# Side-chain changes in a nanobody against a CoA-binding protein

This site poses a mixed chemical problem: hydrophobic side chains that favor burial lie beside acidic groups and backbone atoms that need polar partners. The target was a CoA-binding protein from the Terrabacteria group, possibly a single domain of it. All structures and binding outcomes here were computed, and none was tested by experiment.

Target: MANAIAVIGASSNPRKYGNIALKAWRETPWTVYAVNPREDEIEGTPAYDSVLDIPGEVDFATLYVPPRVGFEVADEVIEKGVGAVYLNPGTESPELRRKLEDAGIEVIEACSIIASRQFR

Starting nanobody: QVQLVESGGGLVQAGDSLRLSCAASGRTNGILRVGWFRQAPGKERERVASINILIPKTDYADSVKGRFTISRDNAKRTLYLQMNTLKPEDTAVYYCAARRGRGDEYWGQGTQVTVSS

Folding the sequences together gives this model.
Amino acid sequence: MANAIAVIGASSNPRKYGNIALKAWRETPWTVYAVNPREDEIEGTPAYDSVLDIPGEVDFATLYVPPRVGFEVADEVIEKGVGAVYLNPGTESPELRRKLEDAGIEVIEACSIIASRQFR
Amino acid sequence: QVQLVESGGGLVQAGDSLRLSCAASGRTNGILRVGWFRQAPGKERERVASINILIPKTDYADSVKGRFTISRDNAKRTLYLQMNTLKPEDTAVYYCAARRGRGDEYWGQGTQVTVSS
């Protein structure tokens, strides 16, 4: 089974990093899920309201949301049982990092678009 | 909840090669780090090789660099250790290990590798 990653803050707007990230990760063999509660579909696939609505297991997540939104969705990410999270530039904060790490989640402060290229 | 089963160990001559396999089953979501460890009689367990999936990064103990190669087949949920140019000091029980995020570690029961001179 391929690894699965959730793009939290995915977007249908092609100028937003959440759109670019969704497309970039789809170039990999990984299973890629889009999460955005304000959209039903992004780039031809379902968009889930929450990572918790994704059917099946999710290994990792990458966040493309402002820090306060990231802090609000962190409980859902923790409940889903992901092992690690990319906090992309503009998403990270000391409070969010501490919250995720205290729950046993590895935090990688890096651009996941660039990281995705290593899995193509 | 994660089970790891090693295979491929055995008795070989110095200079030979072996390939170890580690099959993972159960709830493997969120496994970030995987690796091989070994323990020789009378010695502490030591890391042989490891992979961080997301960085990604592969690390080796100095004693095995250039001779051993760790790899994984994600579709088969299997981790491998290719051991070339084996030496008597490589004799040990080899363990597969996996870690979910920063949390739980899971270990196999081990497979014996014996290298005779």

Numbering runs sequentially along each chain, not by an antibody scheme. Residues belong to the nanobody unless marked as the target's. Each trial was made on, and compared with, the incumbent, meaning the best design so far.

## Trial 1: asparagine in place of Gly30 and Gly101

The backbone of Gly30 (CDR1) hydrogen-bonded to target Asp59, while Gly101 (CDR3) grazed target Gly83, Gly104 and Glu106. Computed binding fell sharply, and no reliable pose emerged. Either position may lack room for a side chain.

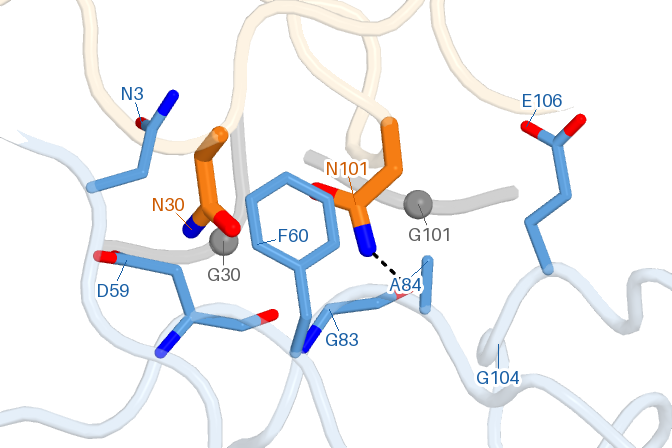
Asparagine at 30 and 101 near target Asp59 and Glu106, with old side chains gray, new ones orange and target residues blue. These views use one predicted model apiece and draw its polar contacts as dashes; some don't hold up in repeat predictions, and the text doesn't count them.

## Trial 2: glycine in place of Leu54, phenylalanine in place of Pro56, leucine in place of Gly101

In CDR2, Leu54 nestled among target Trp30, Phe60, Tyr86 and Ile108, its backbone hydrogen-bonding to that tyrosine. Pro56 met target Gln118 and Phe119, and Gly101 made only light contact. The variant scored far below the incumbent and had no dependable pose. Stripping the leucine from its hydrophobic surroundings was one plausible cause.

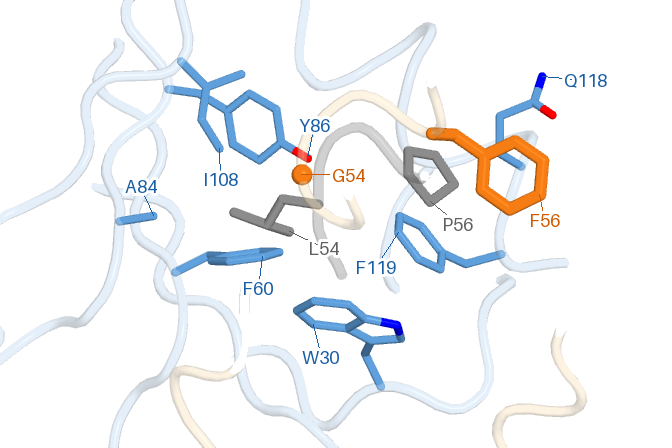
Gly54 and Phe56 with target Trp30, Phe60, Tyr86 and Phe119.

## Trial 3: glutamate in place of Gly30 and Gly101, serine in place of Arg102

Both glycines lay near target acids. Arg102 (CDR3) stretched along target Glu101, Gly104, Ile105 and Glu106, with a salt bridge to the first and a backbone hydrogen bond to the second. The combination was computed to be highly unfavorable, leaving placement uncertain. Charge repulsion and lost packing may both have contributed.

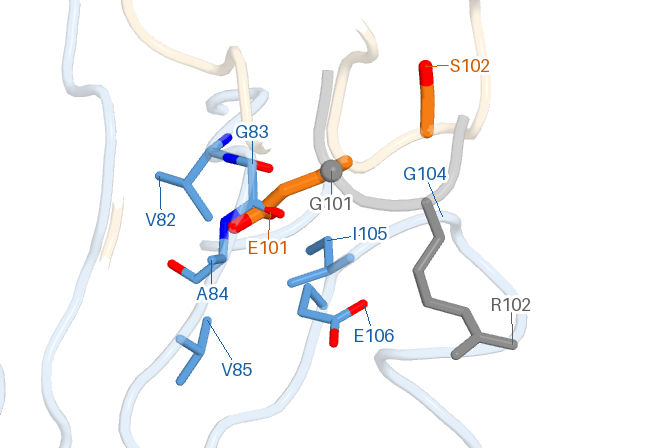
Ser102 and Glu101, overlaid on the incumbent's pose, near target Gly104 and Glu106.

## Trial 4: proline in place of Asn29, asparagine in place of Leu32

In CDR1, Asn29 touched target Glu57 and hydrogen-bonded to the target Gly81 backbone. Leu32 contacted target Phe60, Ala84 and Glu106. Computed binding went up, and this variant became the incumbent.

Pro29 still touched target Glu57, while Asn32 retained target Phe60 and hydrogen-bonded to target Glu106. Elsewhere, Arg27 gained a salt bridge to target Asp59, and Asn52 and Arg100 gained hydrogen bonds to target Glu106 and Gly81, respectively. Ile53, Ile55 and Ala75 lost contacts. A stiffer loop or better polar pairing could explain the gain.

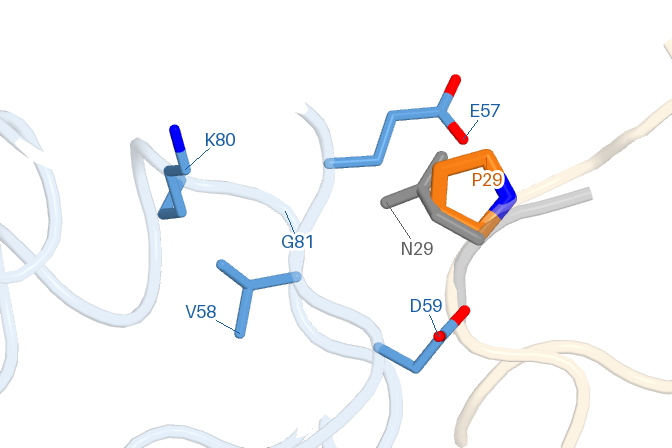
Proline in place of Asn29, beside target Glu57 and Gly81.

## Trial 5: valine in place of Pro56, lysine in place of Arg100

Pro56 rested against target Gln118 and Phe119, and Arg100 (CDR3) hydrogen-bonded to the target Gly81 backbone. Computed binding was essentially unchanged, so the incumbent stayed. Both replacements reproduced those contacts, suggesting tolerance for similar chemistry.

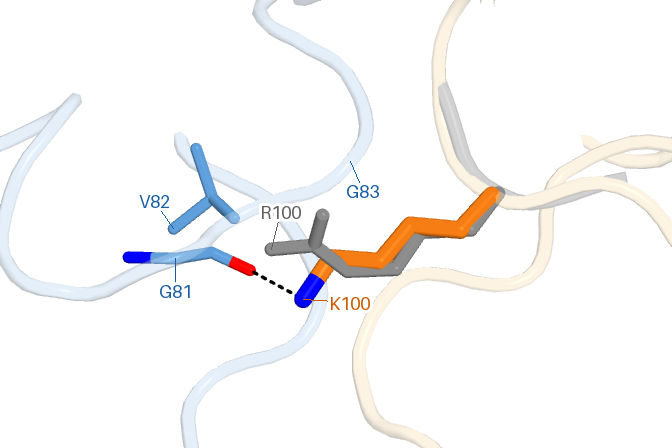
Lysine in place of Arg100, beside target Gly81.

## Trial 6: glutamine in place of Arg27, tyrosine in place of Ile31

In CDR1, Arg27 contacted target Met1 and formed salt bridges with target Glu57 and Asp59. Ile31 brushed target Phe60. The variant scored below the incumbent. Gln27 found no lasting partner, Tyr31 remained marginal, and Pro29 and Asn32 lost packing. Arg100 gained bonds to target Val58 and Asp59, apparently too little to offset these losses.

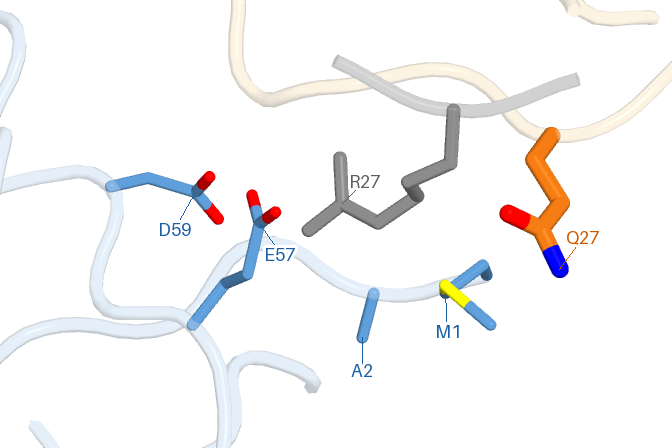
Glutamine in place of Arg27, near target Glu57 and Asp59.

## Trial 7: threonine in place of Gly30, tryptophan in place of Ile31, serine in place of Ile55

Gly30 bonded to target Asp59, Ile31 skimmed target Phe60, and Ile55 (CDR2) had no regular partner. Computed binding dropped steeply, with no trustworthy pose. The added bulk may have crowded CDR1.

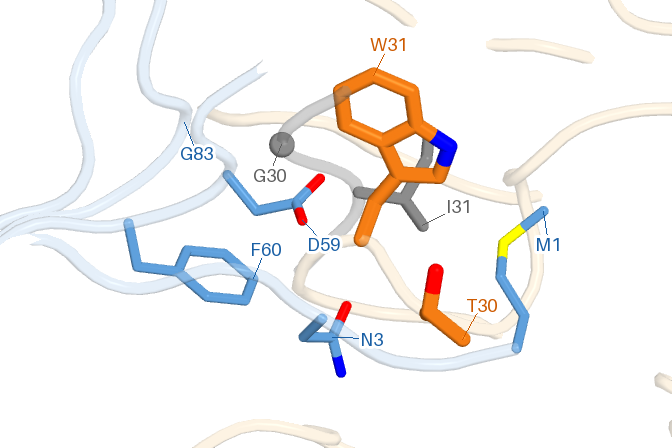
Thr30 and Trp31, overlaid on the incumbent's pose, near target Asp59 and Phe60.

## Trial 8: asparagine in place of Arg27, leucine in place of Thr28, aspartate in place of Gly101

Arg27 paired with target Glu57 and Asp59, Thr28 (CDR1) grazed the latter, and Gly101 lay near target Glu106. These changes were computed to be strongly unfavorable, and the pose was unresolved. Removing a positive charge while adding a negative one probably suited this acidic surface poorly.

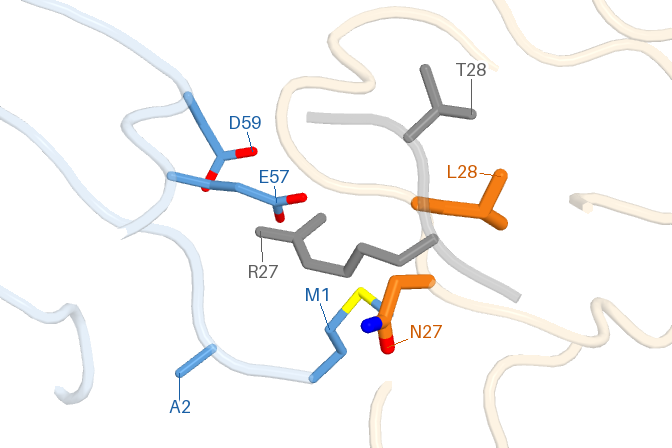
Asn27 and Leu28, overlaid on the incumbent's pose, near target Glu57 and Asp59.

## Trial 9: lysine in place of Arg27, aspartate in place of Gly30, glycine in place of Leu54

Arg27 and Gly30 both engaged target Asp59, and Leu54 occupied the hydrophobic patch around target Phe60. The design scored far lower, without a credible pose. Lysine preserved the charge, making the other changes likelier causes.

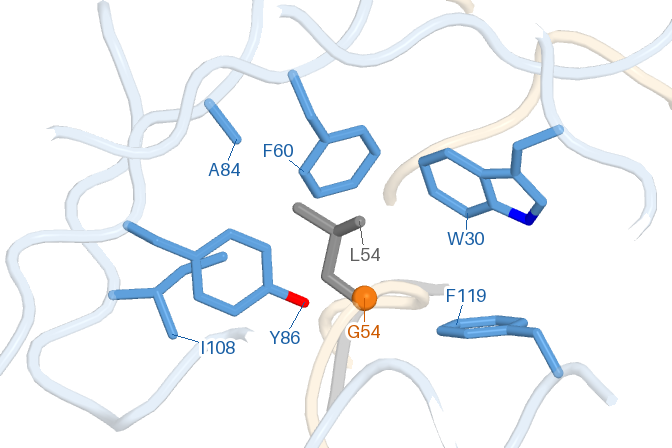
Glycine in place of Leu54, amid target Trp30, Phe60 and Tyr86.

## Trial 10: histidine in place of Ile55, asparagine in place of Arg102

Ile55 lacked a steady partner, whereas Arg102 lay along target Glu101 and Gly104 through Glu106, hydrogen-bonding to their backbone. Computed binding went down greatly. In an altered pose, His55 only brushed target Gln118 and Phe119, and Asn102 held no lasting contact. A small polar residue may not replace the arginine's packing.

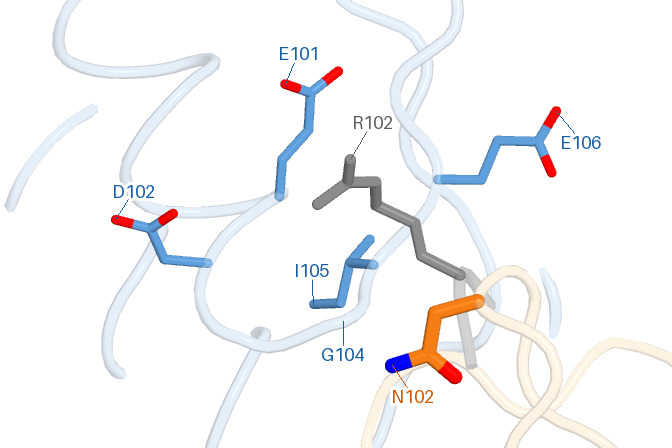
Asparagine in place of Arg102, near target Glu101 and Ile105.

## Trial 11: leucine in place of Ile53, asparagine in place of Arg100, alanine in place of Gly101

Ile53 (CDR2) grazed target Asn3 and Phe119, Arg100 bonded to target Gly81, and Gly101 skimmed target Glu106. The result scored far below the incumbent. The pose shifted: Leu53's backbone hydrogen-bonded to target Asn3, Ala101 pressed against target Glu106, and Asn100 scarcely reached target Gly104. Asparagine was perhaps too short to keep the original bond, and even a methyl at 101 may have intruded.

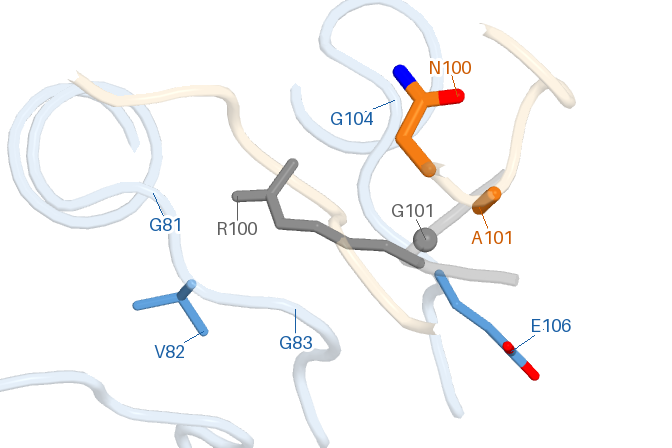
Ala101 and Asn100 near target Gly81, Gly104 and Glu106.

## Trial 12: leucine in place of Gly30, phenylalanine in place of Leu54, proline in place of Arg102

The original residues made backbone hydrogen bonds to target Asp59, Tyr86 and Gly104, respectively, and the latter two also packed extensively. Computed binding collapsed, and no pose could be trusted. Proline lacks a backbone amide hydrogen, and the other replacements may have been too large.

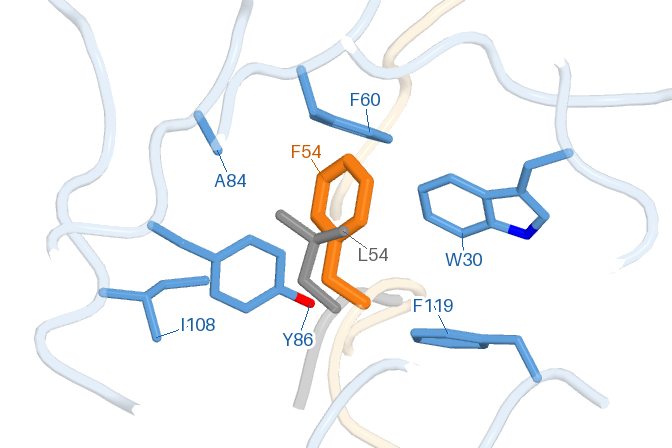
Phe54, overlaid on the incumbent's pose, amid target Trp30, Phe60 and Tyr86.

## Trial 13: valine in place of Arg33, lysine in place of Arg100, leucine in place of Arg102

Arg33 (CDR1) formed a salt bridge with target Glu106, Arg100 bonded to target Gly81, and Arg102 lay along target Glu101 and Gly104 through Glu106. This variant scored above the incumbent and replaced it.

Val33 had no steady partner, Lys100 kept its bond, and Leu102 preserved both the packing and the backbone bond to target Gly104. Position 102 therefore seemed to need shape more than charge. No new contact explained the gain.

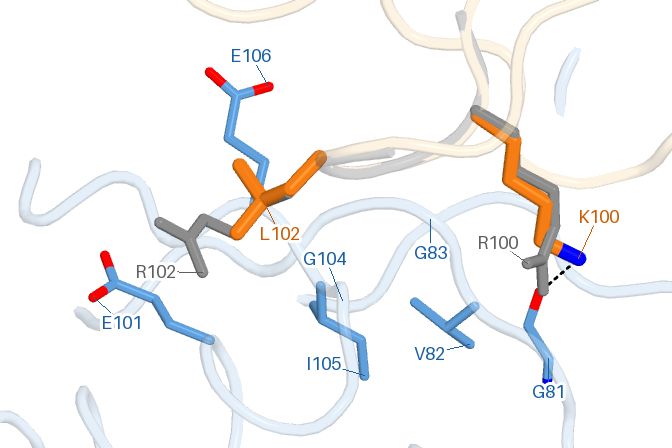
Leu102 and Lys100 with target Gly81, Glu101 and Ile105.

## Trial 14: serine in place of Asn32, alanine in place of Ile53, glutamate in place of Gly101

Asn32 contacted target Phe60 and Glu106, Ile53 now leaned on target Trp30, and Gly101 remained near target Glu106. The set was computed to be very unfavorable and gave no convincing pose. Reduced packing and an added acid were both plausible causes.

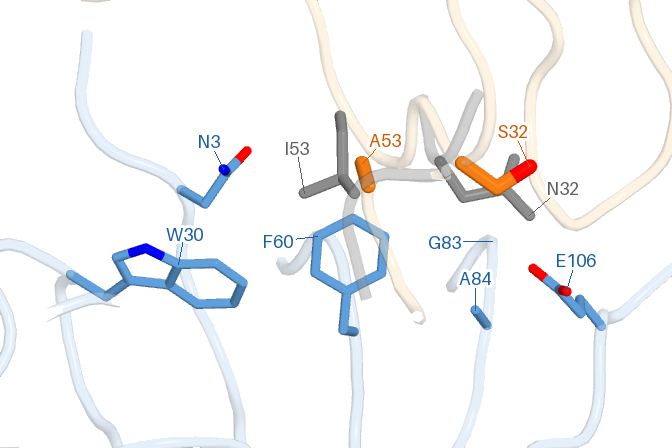
Ala53 and Ser32, overlaid on the incumbent's pose, near target Trp30, Phe60 and Glu106.

## Trial 15: asparagine in place of Pro29, valine in place of Asn32, leucine in place of Ile55

Pro29 touched target Glu57, Asn32 linked target Phe60 and Glu106, and Ile55 brushed target Glu106 and Ile108. Computed binding declined sharply. Asn29 added a hydrogen bond to target Glu57, but Val32 traded its partners for target Gly83, and Leu55 had none. Lys100 lost its bond, while Ala75 and Arg99 gained bonds to target Met1 and Glu106, respectively. The result hinted that the proline and asparagine pairing from trial 4 mattered.

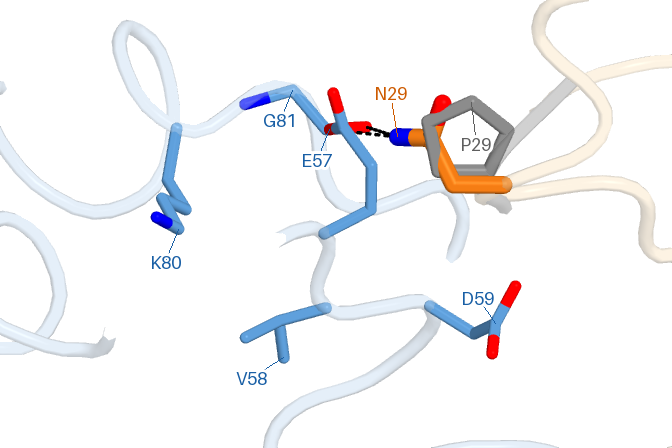
Asparagine in place of Pro29, beside target Glu57.

## Trial 16: alanine in place of Ile53, methionine in place of Pro56, isoleucine in place of Leu102

Ile53 met target Trp30, Pro56 met target Gln118, and Leu102's partners included target Ile105. The variant scored much lower than the incumbent. Ala53 lost the tryptophan and only grazed target Phe119. Ile102 kept its backbone bond but lost target Ile105. These packing losses probably outweighed new contacts from Met56 to target Phe119 and Lys100 to target Gly83.

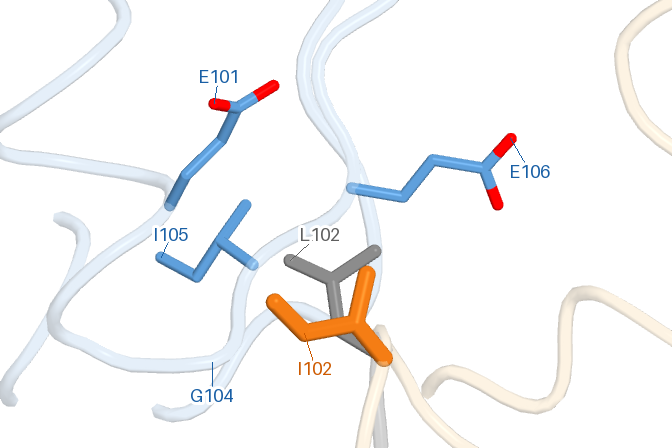
Isoleucine in place of Leu102, near target Glu101 and Ile105.

## Trial 17: glycine in place of Pro29, aspartate in place of Gly30, glutamate in place of Ile31

These residues contacted target Glu57, Asp59 and, lightly, Phe60, respectively. Computed binding went far down, with no settled pose. A looser, more acidic CDR1 may have been repelled by the target's carboxylates.

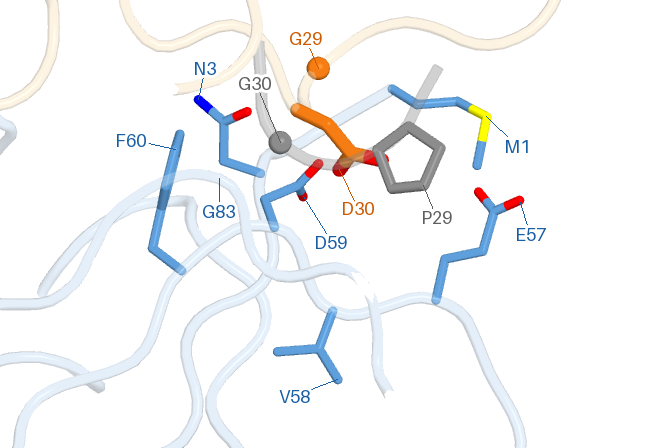
Gly29 and Asp30, overlaid on the incumbent's pose, near target Glu57 and Asp59.

## The final design and what the target favors

The best design came from trial 13 and carried Pro29, Asn32, Val33, Lys100 and Leu102. Its computed binding was far above the start's, with a confidently predicted interface.

Final nanobody: QVQLVESGGGLVQAGDSLRLSCAASGRTPGINVVGWFRQAPGKERERVASINILIPKTDYADSVKGRFTISRDNAKRTLYLQMNTLKPEDTAVYYCAARKGLGDEYWGQGTQVTVSS

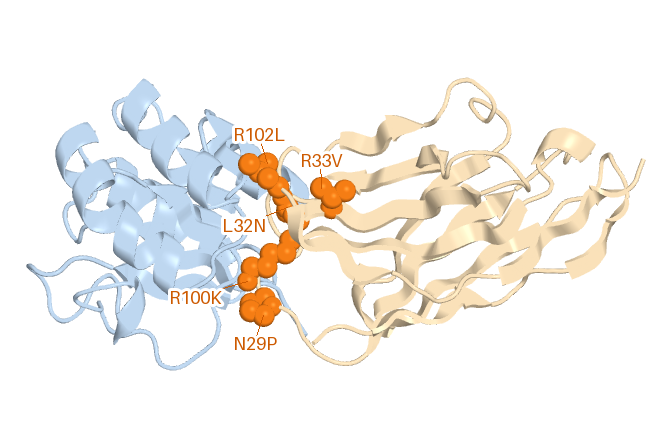
The final complex, with the target pale blue, the nanobody pale orange and changed side chains as orange spheres.

The predictions favored aliphatic packing: Leu54 among target Trp30, Phe60, Ala84, Tyr86 and Ile108, Ile53 against target Trp30, and Leu102 along target Ile105. Backbone hydrogen bonds from Gly30, Leu54 and Leu102 accompanied this packing. Polar partners were favored around it: Arg27 for target Glu57, Asn32 and Asn52 for target Glu106, and lysine or arginine at 100 for the target Gly81 backbone. Proline suited position 29, and proline or valine suited 56.

The predictions disfavored added acids, small residues at 53 or 54, small polar residues at 102, and every replacement tried for Gly30 or Gly101. Because changes always came in groups, each single-position preference remains an inference.